The target was the lysozyme inhibitor LprI N-terminal domain-containing protein from Kingella denitrificans: MKKYFISMMLLPALAMADGGELARCEQTFRDNMDIMAFPMYCTQNPTTPAQDAALQRHLEALNRCEAFAKRLPQTQYNQMMARLDAYVKPAALKVRALSDRPQEFQQYCTEQLGKAARLLQKY

The starting binder was an antibody Fv: VH: EVQLVESGGGLVQPGGSLRLSCAASGFDIDFYFMSWVRQAPGKGLEWVANIGLGGNKKYYLDSLKGRFTISRDNAKNSLYLQMNSLRAEDTAVYYCARDPLFLFLSKNPWGQGTLVTVSS VL: DIQMTQSPSSLSASVGDRVTITCRASQGILLFLAWYQQKPGKAPKLLLYATSNLQSGVPSRFSGSGSGTDFTLTISSLQPEDFATYYCQQYLTYPYTFGQGTKVEIK

Computed backbone of the complex, before any changes:
């Protein structure tokens, strides 16, 4: 019992270190969908020159997270990719459903561009 | 594994039409912006068109607007390029690819290309 | 439209040489820059994206740097399989544009 407790304490500490960076990087990948990919449905240029510094820092964070993701065990990488796919699917379905609803599409775009600007500020 | 396979190229007379197809496997195109890129014989790469997630937003090289139409059929996991009023300068190998914005988190497949020859 | 200008248009080098190719954008593109390698009769192969990220399976002798308007692809020790044409591409805004290419030839 005490041997298992010591091993469990070491395992959670190591998992928390990796799990913390995994969670931050997964969120950074999600942010990229909301900052760059989804707003492009609404406008060709979803960001403004005033946002360039924050966008640069976001891109630098993405590059660090890509390097981290390349070091993940294949199982953890596949699980992260599955969660990111599940994040993207509802957004794609929503955009498709709005294609024939111009007022609702405009409201979506106002909200999505606002979300992108807000997410950029945290970088 | 992630693959893209282009088809539908061939020989066509000036003023003719051709429809290119791109079949995807190993990923769901439903969630990606998709691109067509072309390369004239002995020339560099030229971006042709992109299509957004729902297919509502389509972007083209300005000189091709009105002649080329990009489309997607997400149920068939396929991308298309309808080319009308073809000209000799449209002679090229045509490639499909995912939009570079999605290069994070995934491999970047290009197909092998399909040759379009516009000649009398 | 954003113009991408590569330099040089071609170069000759020997195996083991350090090779540097530059790419200049006509206006700022932040880090939205990719590098491709293409051999005759083949599809382009992505080497680097977001300026400095190596695509999976690309050797570490390839590296990228720059930001804004000035970008560099470096091959630290040229290998026989690296003789090819290299393209940069900006993907900040449509239309996406490629540089004209740099042909790397055996000396």
């Amino acid at each position: 019992m005490k041997k298992y407790f010591i091993s469990m304490m070491l395992l959670p500490a190591l998992a928390m270190a990796d799990g913390g960076e995994l969670a931050r990087c997964e969120q950074t990948f999600r942010d990229n969908m909301d900052i760059m990919a989804f707003p492009m449905y609404c406008t060709q240029n979803p960001t403004t020159p005033a946002q360039d510094a924050a966008l640069q820092r976001h891109l630098e964070a993405l590059n660090r997270c890509e390097a981290f993701a390349k070091r993940l065990p294949q199982t953890q990488y596949n699980q992260m990719m599955a969660r990111l796919d599940a994040y993207v699917k509802p957004a794609a379905l929503k955009v498709r459903a709005l294609s024939d609803r111009p007022q609702e599409f405009q409201q979506y775009c106002t909200e999505q561009l606002g979300k992108a600007a807000r997410l950029l500020q945290k970088y | 594994e992630v693959q893209l396979v282009e088809s539908g190229g061939g020989l066509v007379q000036p003023g003719g039409s051709l429809r290119l197809s791109c079949a995807a496997s190993g990923f769901d195109i439903d969630f990606y912006f998709m691109s067509w890129v072309r390369q004239a014989p002995g020339k560099g790469l030229e971006w042709v068109a992109n299509i957004g997630l729902g297919g509502n937003k389509k972007y083209y090289l300005d000189s091709l607007k009105g002649r080329f139409t990009i489309s997607r059929d997400n149920a068939k996991n396929s991308l298309y390029l309808q080319m009308n009023s073809l000209r000799a300068e449209d002679t090229a190998v045509y490639y499909c690819a995912r939009d570079p914005l999605f290069l994070f988190l995934s491999k970047n497949p290009w197909g092998q290309g399909t040759l379009v020859t516009v000649s009398s | 439209d954003i113009q991408m200008t590569q330099s040089p248009s071609s170069l000759s080098a020997s195996v083991g040489d350090r090779v540097t190719i530059t790419c200049r954008a006509s206006q700022g593109i932040l880090l939205f820059l990719a590098w491709y390698q293409q051999k005759p009769g083949k599809a382009p192969k992505l080497l680097l994206y977001a300026t400095s990220n190596l695509q999976s399976g690309v050797p570490s002798r390839f590296s990228g740097s720059g930001s804004g308007t000035d970008f560099t692809l470096t091959i630290s020790s040229l290998q026989p399989e690296d003789f090819a044409t290299y393209y940069c591409q900006q993907y900040l805004t449509y239309p996406y544009t490629f540089g004209q290419g740099t042909k790397v030839e055996i000396k």

Heavy- and light-chain residues carry the prefixes H: and L: and are numbered sequentially along each chain; target residues have no prefix. All structures and binding outcomes were computed, and none was tested experimentally.

The site was largely helical. The heavy chain covered the stretch from M36 to Q44, reached R96 and S99, and extended CDR-H3 toward F29 and M81. The light chain lay along the helix bearing D52, L55, L59, N63 and E66. Each variant was compared with its parent, the best design up to that point.

## Variant 1: H:N56R and H:K57Y

In CDR-H2, H:N56 had touched S99, and H:K57 had rested against Y41 and C42. Taken as a pair, the substitutions were predicted to favor binding, and both were carried forward. The arginine reached F105 and hydrogen-bonded to the S99 backbone, while the tyrosine kept the lysine's partners and bonded to the C42 backbone. Either may have helped by combining packing with a polar anchor.

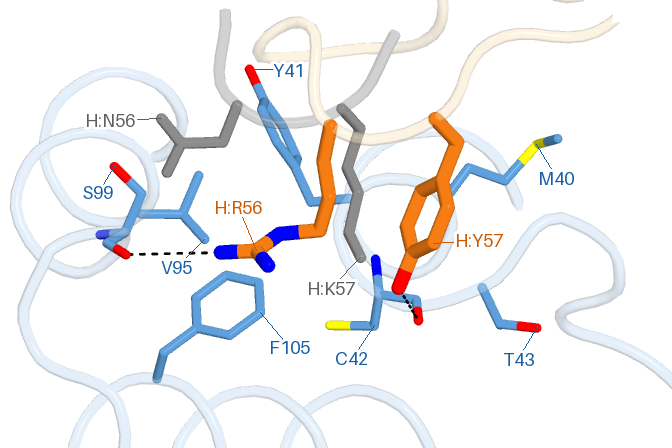
H:N56R and H:K57Y near Y41, C42, S99 and F105, with old side chains in gray, new ones in orange and target residues in blue. These views use one predicted model apiece and draw its polar contacts as dashes; the description keeps to bonds found in a majority of the models.

## Variant 2: H:F33M and H:G54L

H:F33 in CDR-H1 had lain against M40, whereas H:G54 in CDR-H2 had only grazed Y41. Predicted binding improved, and this variant became the parent. The methionine retained M40, and the leucine settled against Y41, R96 and F105. Filling that largely aromatic surface was the likelier cause, although neither substitution was tried alone.

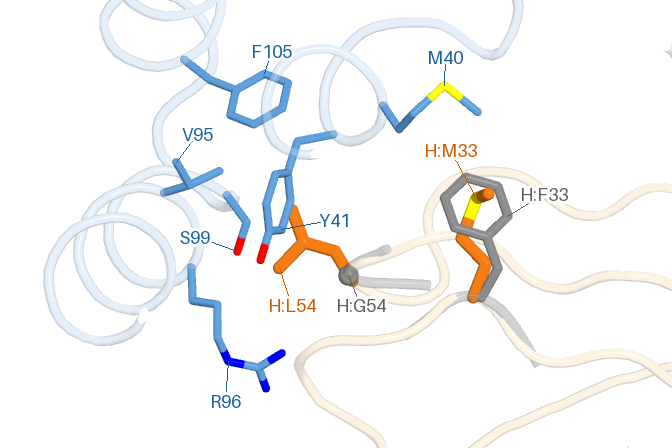
H:F33M and H:G54L beside M40, Y41, R96 and F105.

## Variant 3: H:F102M and L:L30K

H:F102 in CDR-H3 had contacted A37, and L:L30 in CDR-L1 had contacted D52 and L55. After these substitutions, the modeled binder held the target far more loosely, and the parent was kept. Both new residues retained their partners, and the lysine even formed a salt bridge with D52. The contacts therefore did not explain the loss.

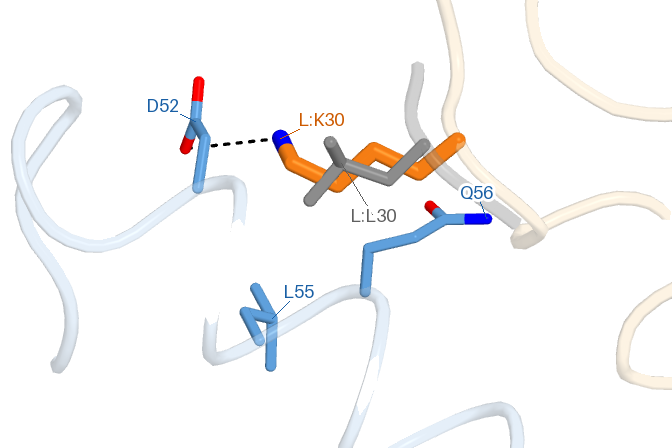
L:L30K next to D52, L55 and Q56.

## Variant 4: H:L101G

H:L101 in CDR-H3 had leaned on M36 and M40. The prediction for H:L101G was a decline in binding, so the leucine stayed. Glycine made no stable contact, although neighboring loop residues picked up N32, M33 and M36. These apparently could not make up for the lost hydrophobic cover or a more flexible loop.

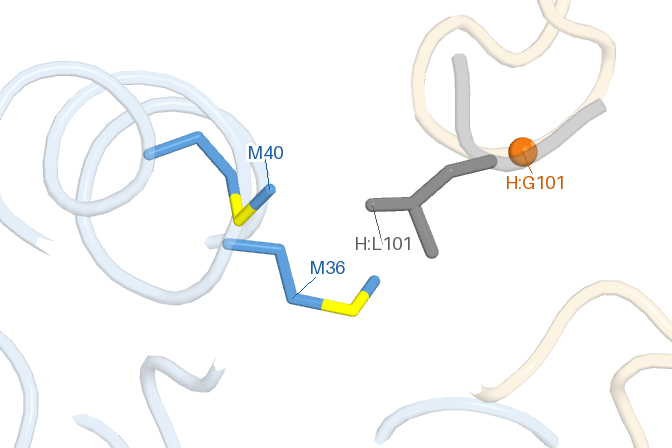
H:L101G facing M36 and M40.

## Variant 5: H:L54A and L:Y49E

H:L54 had touched Y41, R96 and F105, and the framework residue L:Y49 had hydrogen-bonded to E66. Predicted binding deteriorated sharply, and the pair was discarded. No reliable complex emerged. Alanine may have left the aromatic surface uncovered, or glutamate may have repelled E66; the two effects could not be separated.

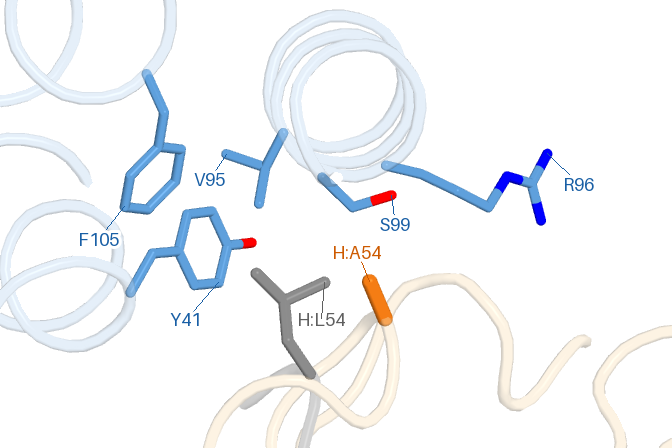
H:L54A with Y41, R96, S99 and F105.

## Variant 6: L:N53Y

L:N53 in CDR-L2 had hydrogen-bonded to N63 and sat against both N63 and E66. On its own, L:N53Y appeared to disfavor binding strongly in the model, and it was rejected. The binder could no longer be placed with confidence. A bulky ring probably did not fit where the small amide had made close polar contact.

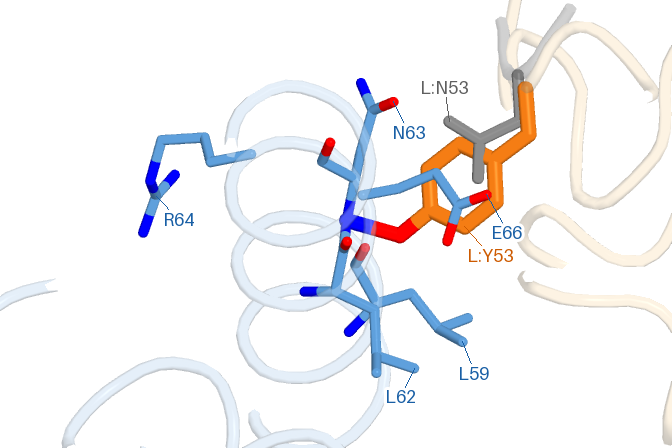
L:N53Y near L62, N63 and E66.

## Variant 7: H:G55D

H:G55 in CDR-H2 had made no persistent contact with the target. The substitution improved computed binding and was adopted. Aspartate made no such contact either, but H:Y57 shifted toward Y41 and hydrogen-bonded to its backbone, while H:R56 left F105. The benefit was presumably indirect, perhaps through loop conformation or charge.

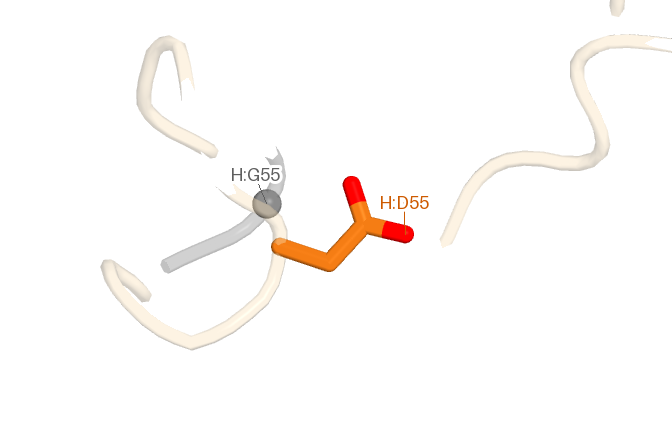
H:G55D, with no target residue close enough to be drawn.

## Variant 8: H:L54I and H:Y57V

In this parent, H:L54 met Y41, S99 and F105, while H:Y57 touched Y41 and Q44 and bonded to the backbone of Y41 and C42. With both replaced, the binder was expected to hold the target less tightly, and the parent stood. Isoleucine preserved the leucine's contacts, but valine lost those of the tyrosine, suggesting that it was too short for this position.

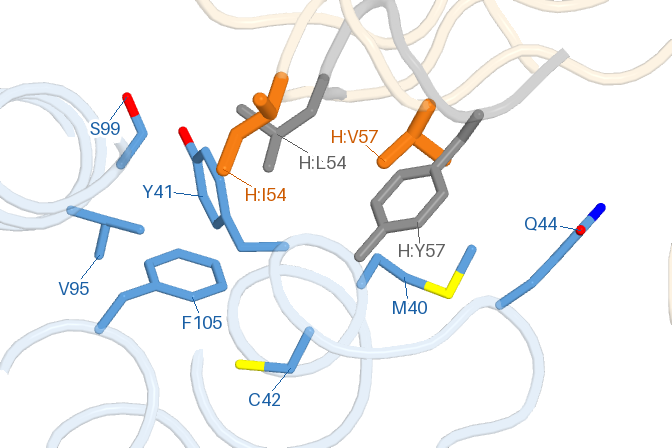
H:L54I and H:Y57V around Y41, C42, Q44, S99 and F105.

## Variant 9: H:D30E

H:D30 in CDR-H1 had formed a salt bridge with R96. The prediction for H:D30E was level binding, and aspartate was retained. Glutamate made the same bridge, so the pairing seemed to tolerate a longer acidic side chain.

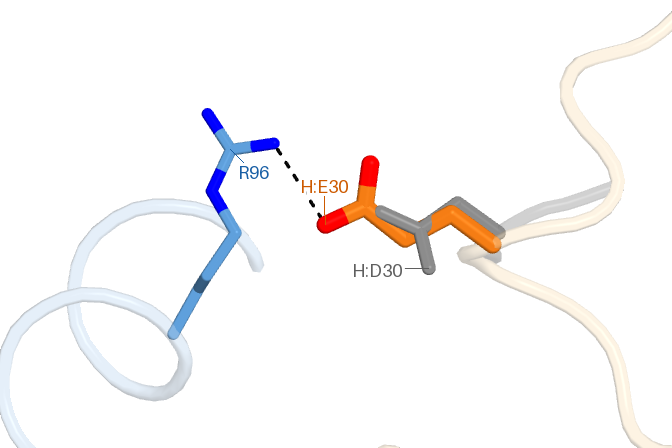
H:D30E opposite R96.

## Variant 10: H:Y59A

H:Y59 in CDR-H2 had rested on Q44. Modeled binding remained comparable after H:Y59A, which was not taken forward. Alanine no longer reached the target, and H:R56 and H:Y57 rearranged around Y41 and C42. The ring's contact with Q44 was apparently dispensable.

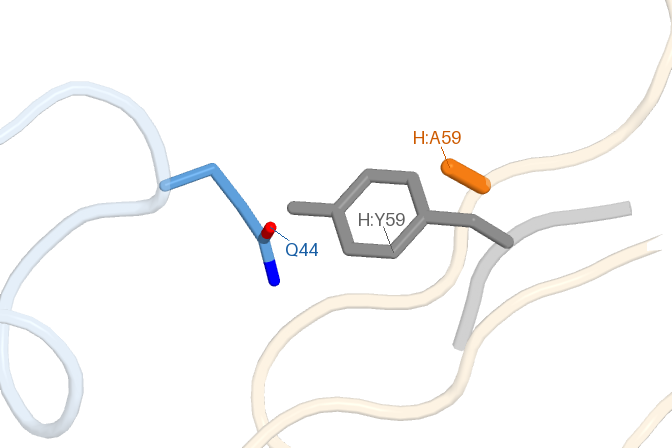
H:Y59A beside Q44.

## Variant 11: L:F32L

L:F32 in CDR-L1 had spanned M36, L55 and L59. Taken alone, L:F32L was predicted to be neutral, leaving the parent in place. Leucine touched only L59, which L:L30 now also reached. A smaller hydrophobic residue seemed sufficient, perhaps because its neighbor compensated.

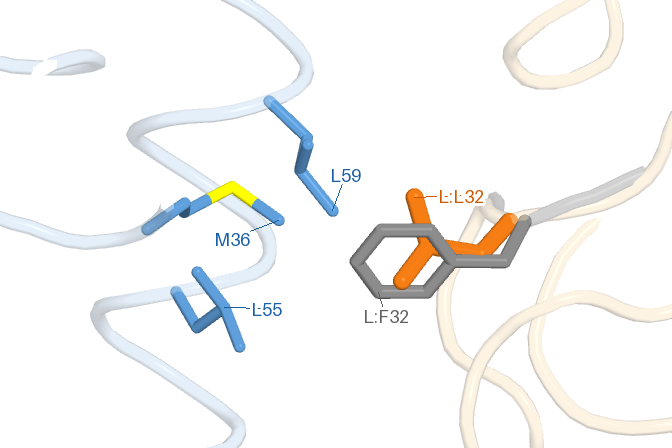
L:F32L among M36, L55 and L59.

## Variant 12: H:L54F and H:Y57P

H:L54 had contacted Y41, S99 and F105, and H:Y57 had engaged Y41, C42 and Q44. Predicted binding was greatly weakened, and neither substitution was kept. Phenylalanine lay instead against A92 and R96, and proline touched M40 without the tyrosine's hydrogen bonds. The larger ring, the rigid proline or both probably displaced CDR-H2.

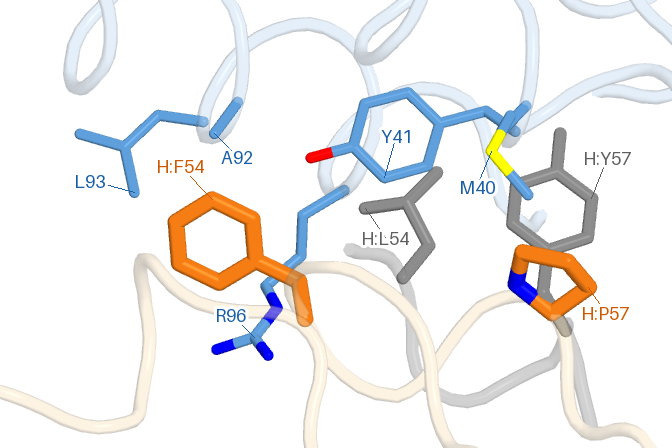
H:L54F and H:Y57P near M40, Y41, A92 and R96, with the old binder laid onto the new pose.

## Variant 13: L:L92R

L:L92 in CDR-L3 had no lasting contact with the target. After L:L92R, the binder was predicted to hold on more tightly, and this variant became the parent. Arginine formed a salt bridge with D52. Unlike the earlier lysine at L:30, it supplied the charge without replacing a hydrophobic contact residue, which may explain its benefit.

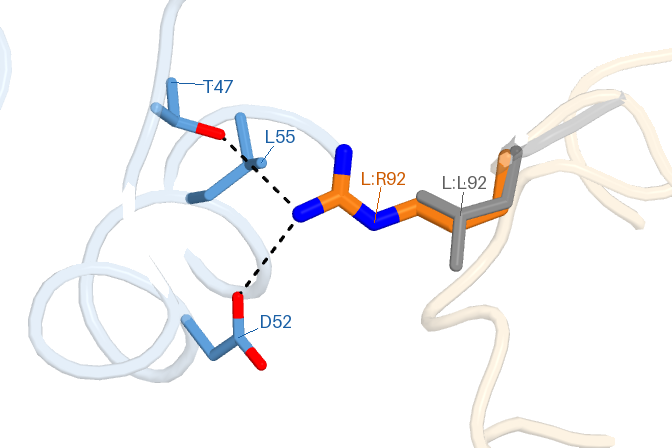
L:L92R near T47, D52 and L55.

## Variant 14: H:L53I and H:L54P

In CDR-H2, H:L53 had touched M40 and Y41, while H:L54 had covered Y41, R96, S99 and F105. Computed binding went down, and both leucines were retained. Isoleucine kept only Y41, proline kept only F105, and H:R56 lost its bond to the Y41 backbone. Reduced packing and a constrained loop were plausible causes.

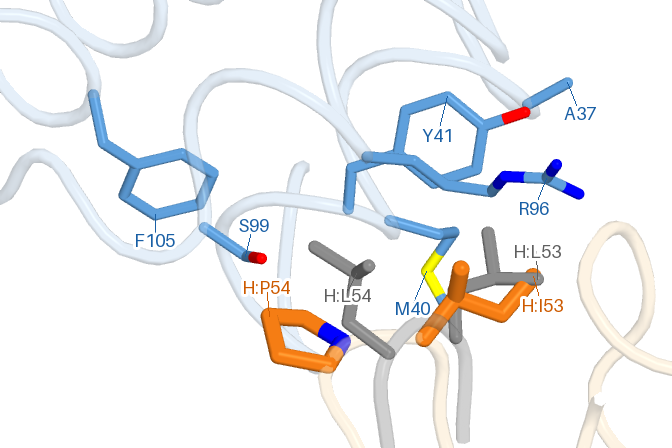
H:L53I and H:L54P with M40, Y41, R96, S99 and F105.

## Variant 15: H:L54V and H:F104Y

H:L54 had the same partners as before, and H:F104 in CDR-H3 had lain against L62 and E66. Predicted binding remained comparable, so the parent was kept. Valine touched only Y41, whereas tyrosine added F29 and a hydrogen bond to N63. A loss and a gain may have canceled, or both substitutions may have been neutral.

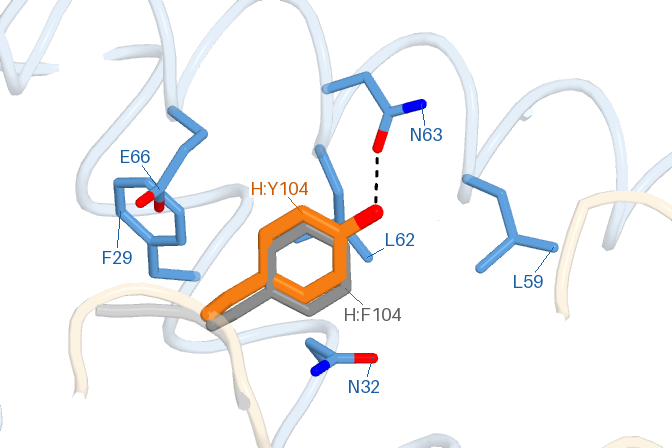
H:F104Y among F29, L62, N63 and E66.

## The resulting design

Variant 13 was the best overall, with a confidently modeled interface and predicted binding far better than at the start. It carried H:F33M, H:G54L, H:G55D, H:N56R, H:K57Y and L:L92R.

Its sequence was: VH: EVQLVESGGGLVQPGGSLRLSCAASGFDIDFYMMSWVRQAPGKGLEWVANIGLLDRYKYYLDSLKGRFTISRDNAKNSLYLQMNSLRAEDTAVYYCARDPLFLFLSKNPWGQGTLVTVSS VL: DIQMTQSPSSLSASVGDRVTITCRASQGILLFLAWYQQKPGKAPKLLLYATSNLQSGVPSRFSGSGSGTDFTLTISSLQPEDFATYYCQQYRTYPYTFGQGTKVEIK

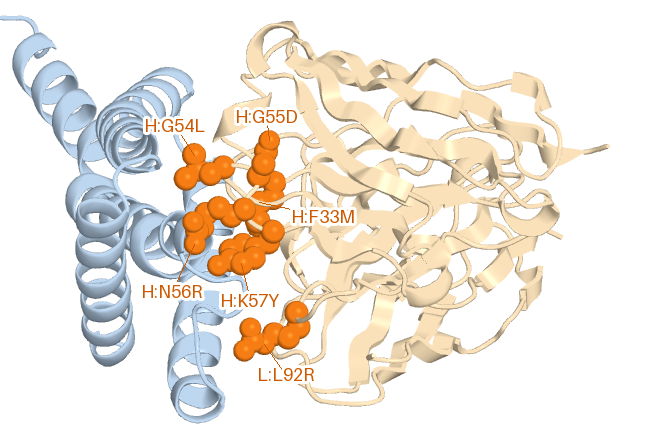
The final complex, with the target in pale blue, the binder in pale orange and side chains differing from the start as orange spheres.

The predictions favored hydrophobic cover of M40 and its surroundings by H:L101, and a medium aliphatic residue at H:54 against Y41 and F105. They also favored H:R56 and H:Y57, long side chains able to pack while the loop bonded to the backbone of Y41 and C42, together with aspartate at H:55. On the N63 and E66 face, the small amide of L:N53 was preferred, with L:Y49 bonding alongside it. Complementary charges suited the two flanks: arginine at L:92 for D52, and either acid at H:30 for R96. H:59 tolerated alanine, and L:32 tolerated leucine.

The clearest changes to avoid were glycine at H:101 and tyrosine at L:53. On evidence from paired substitutions only, the predictions also argued against valine or proline at H:57, alanine, proline or phenylalanine at H:54, glutamate at L:49 facing E66, and combining lysine at L:30 with methionine at H:102.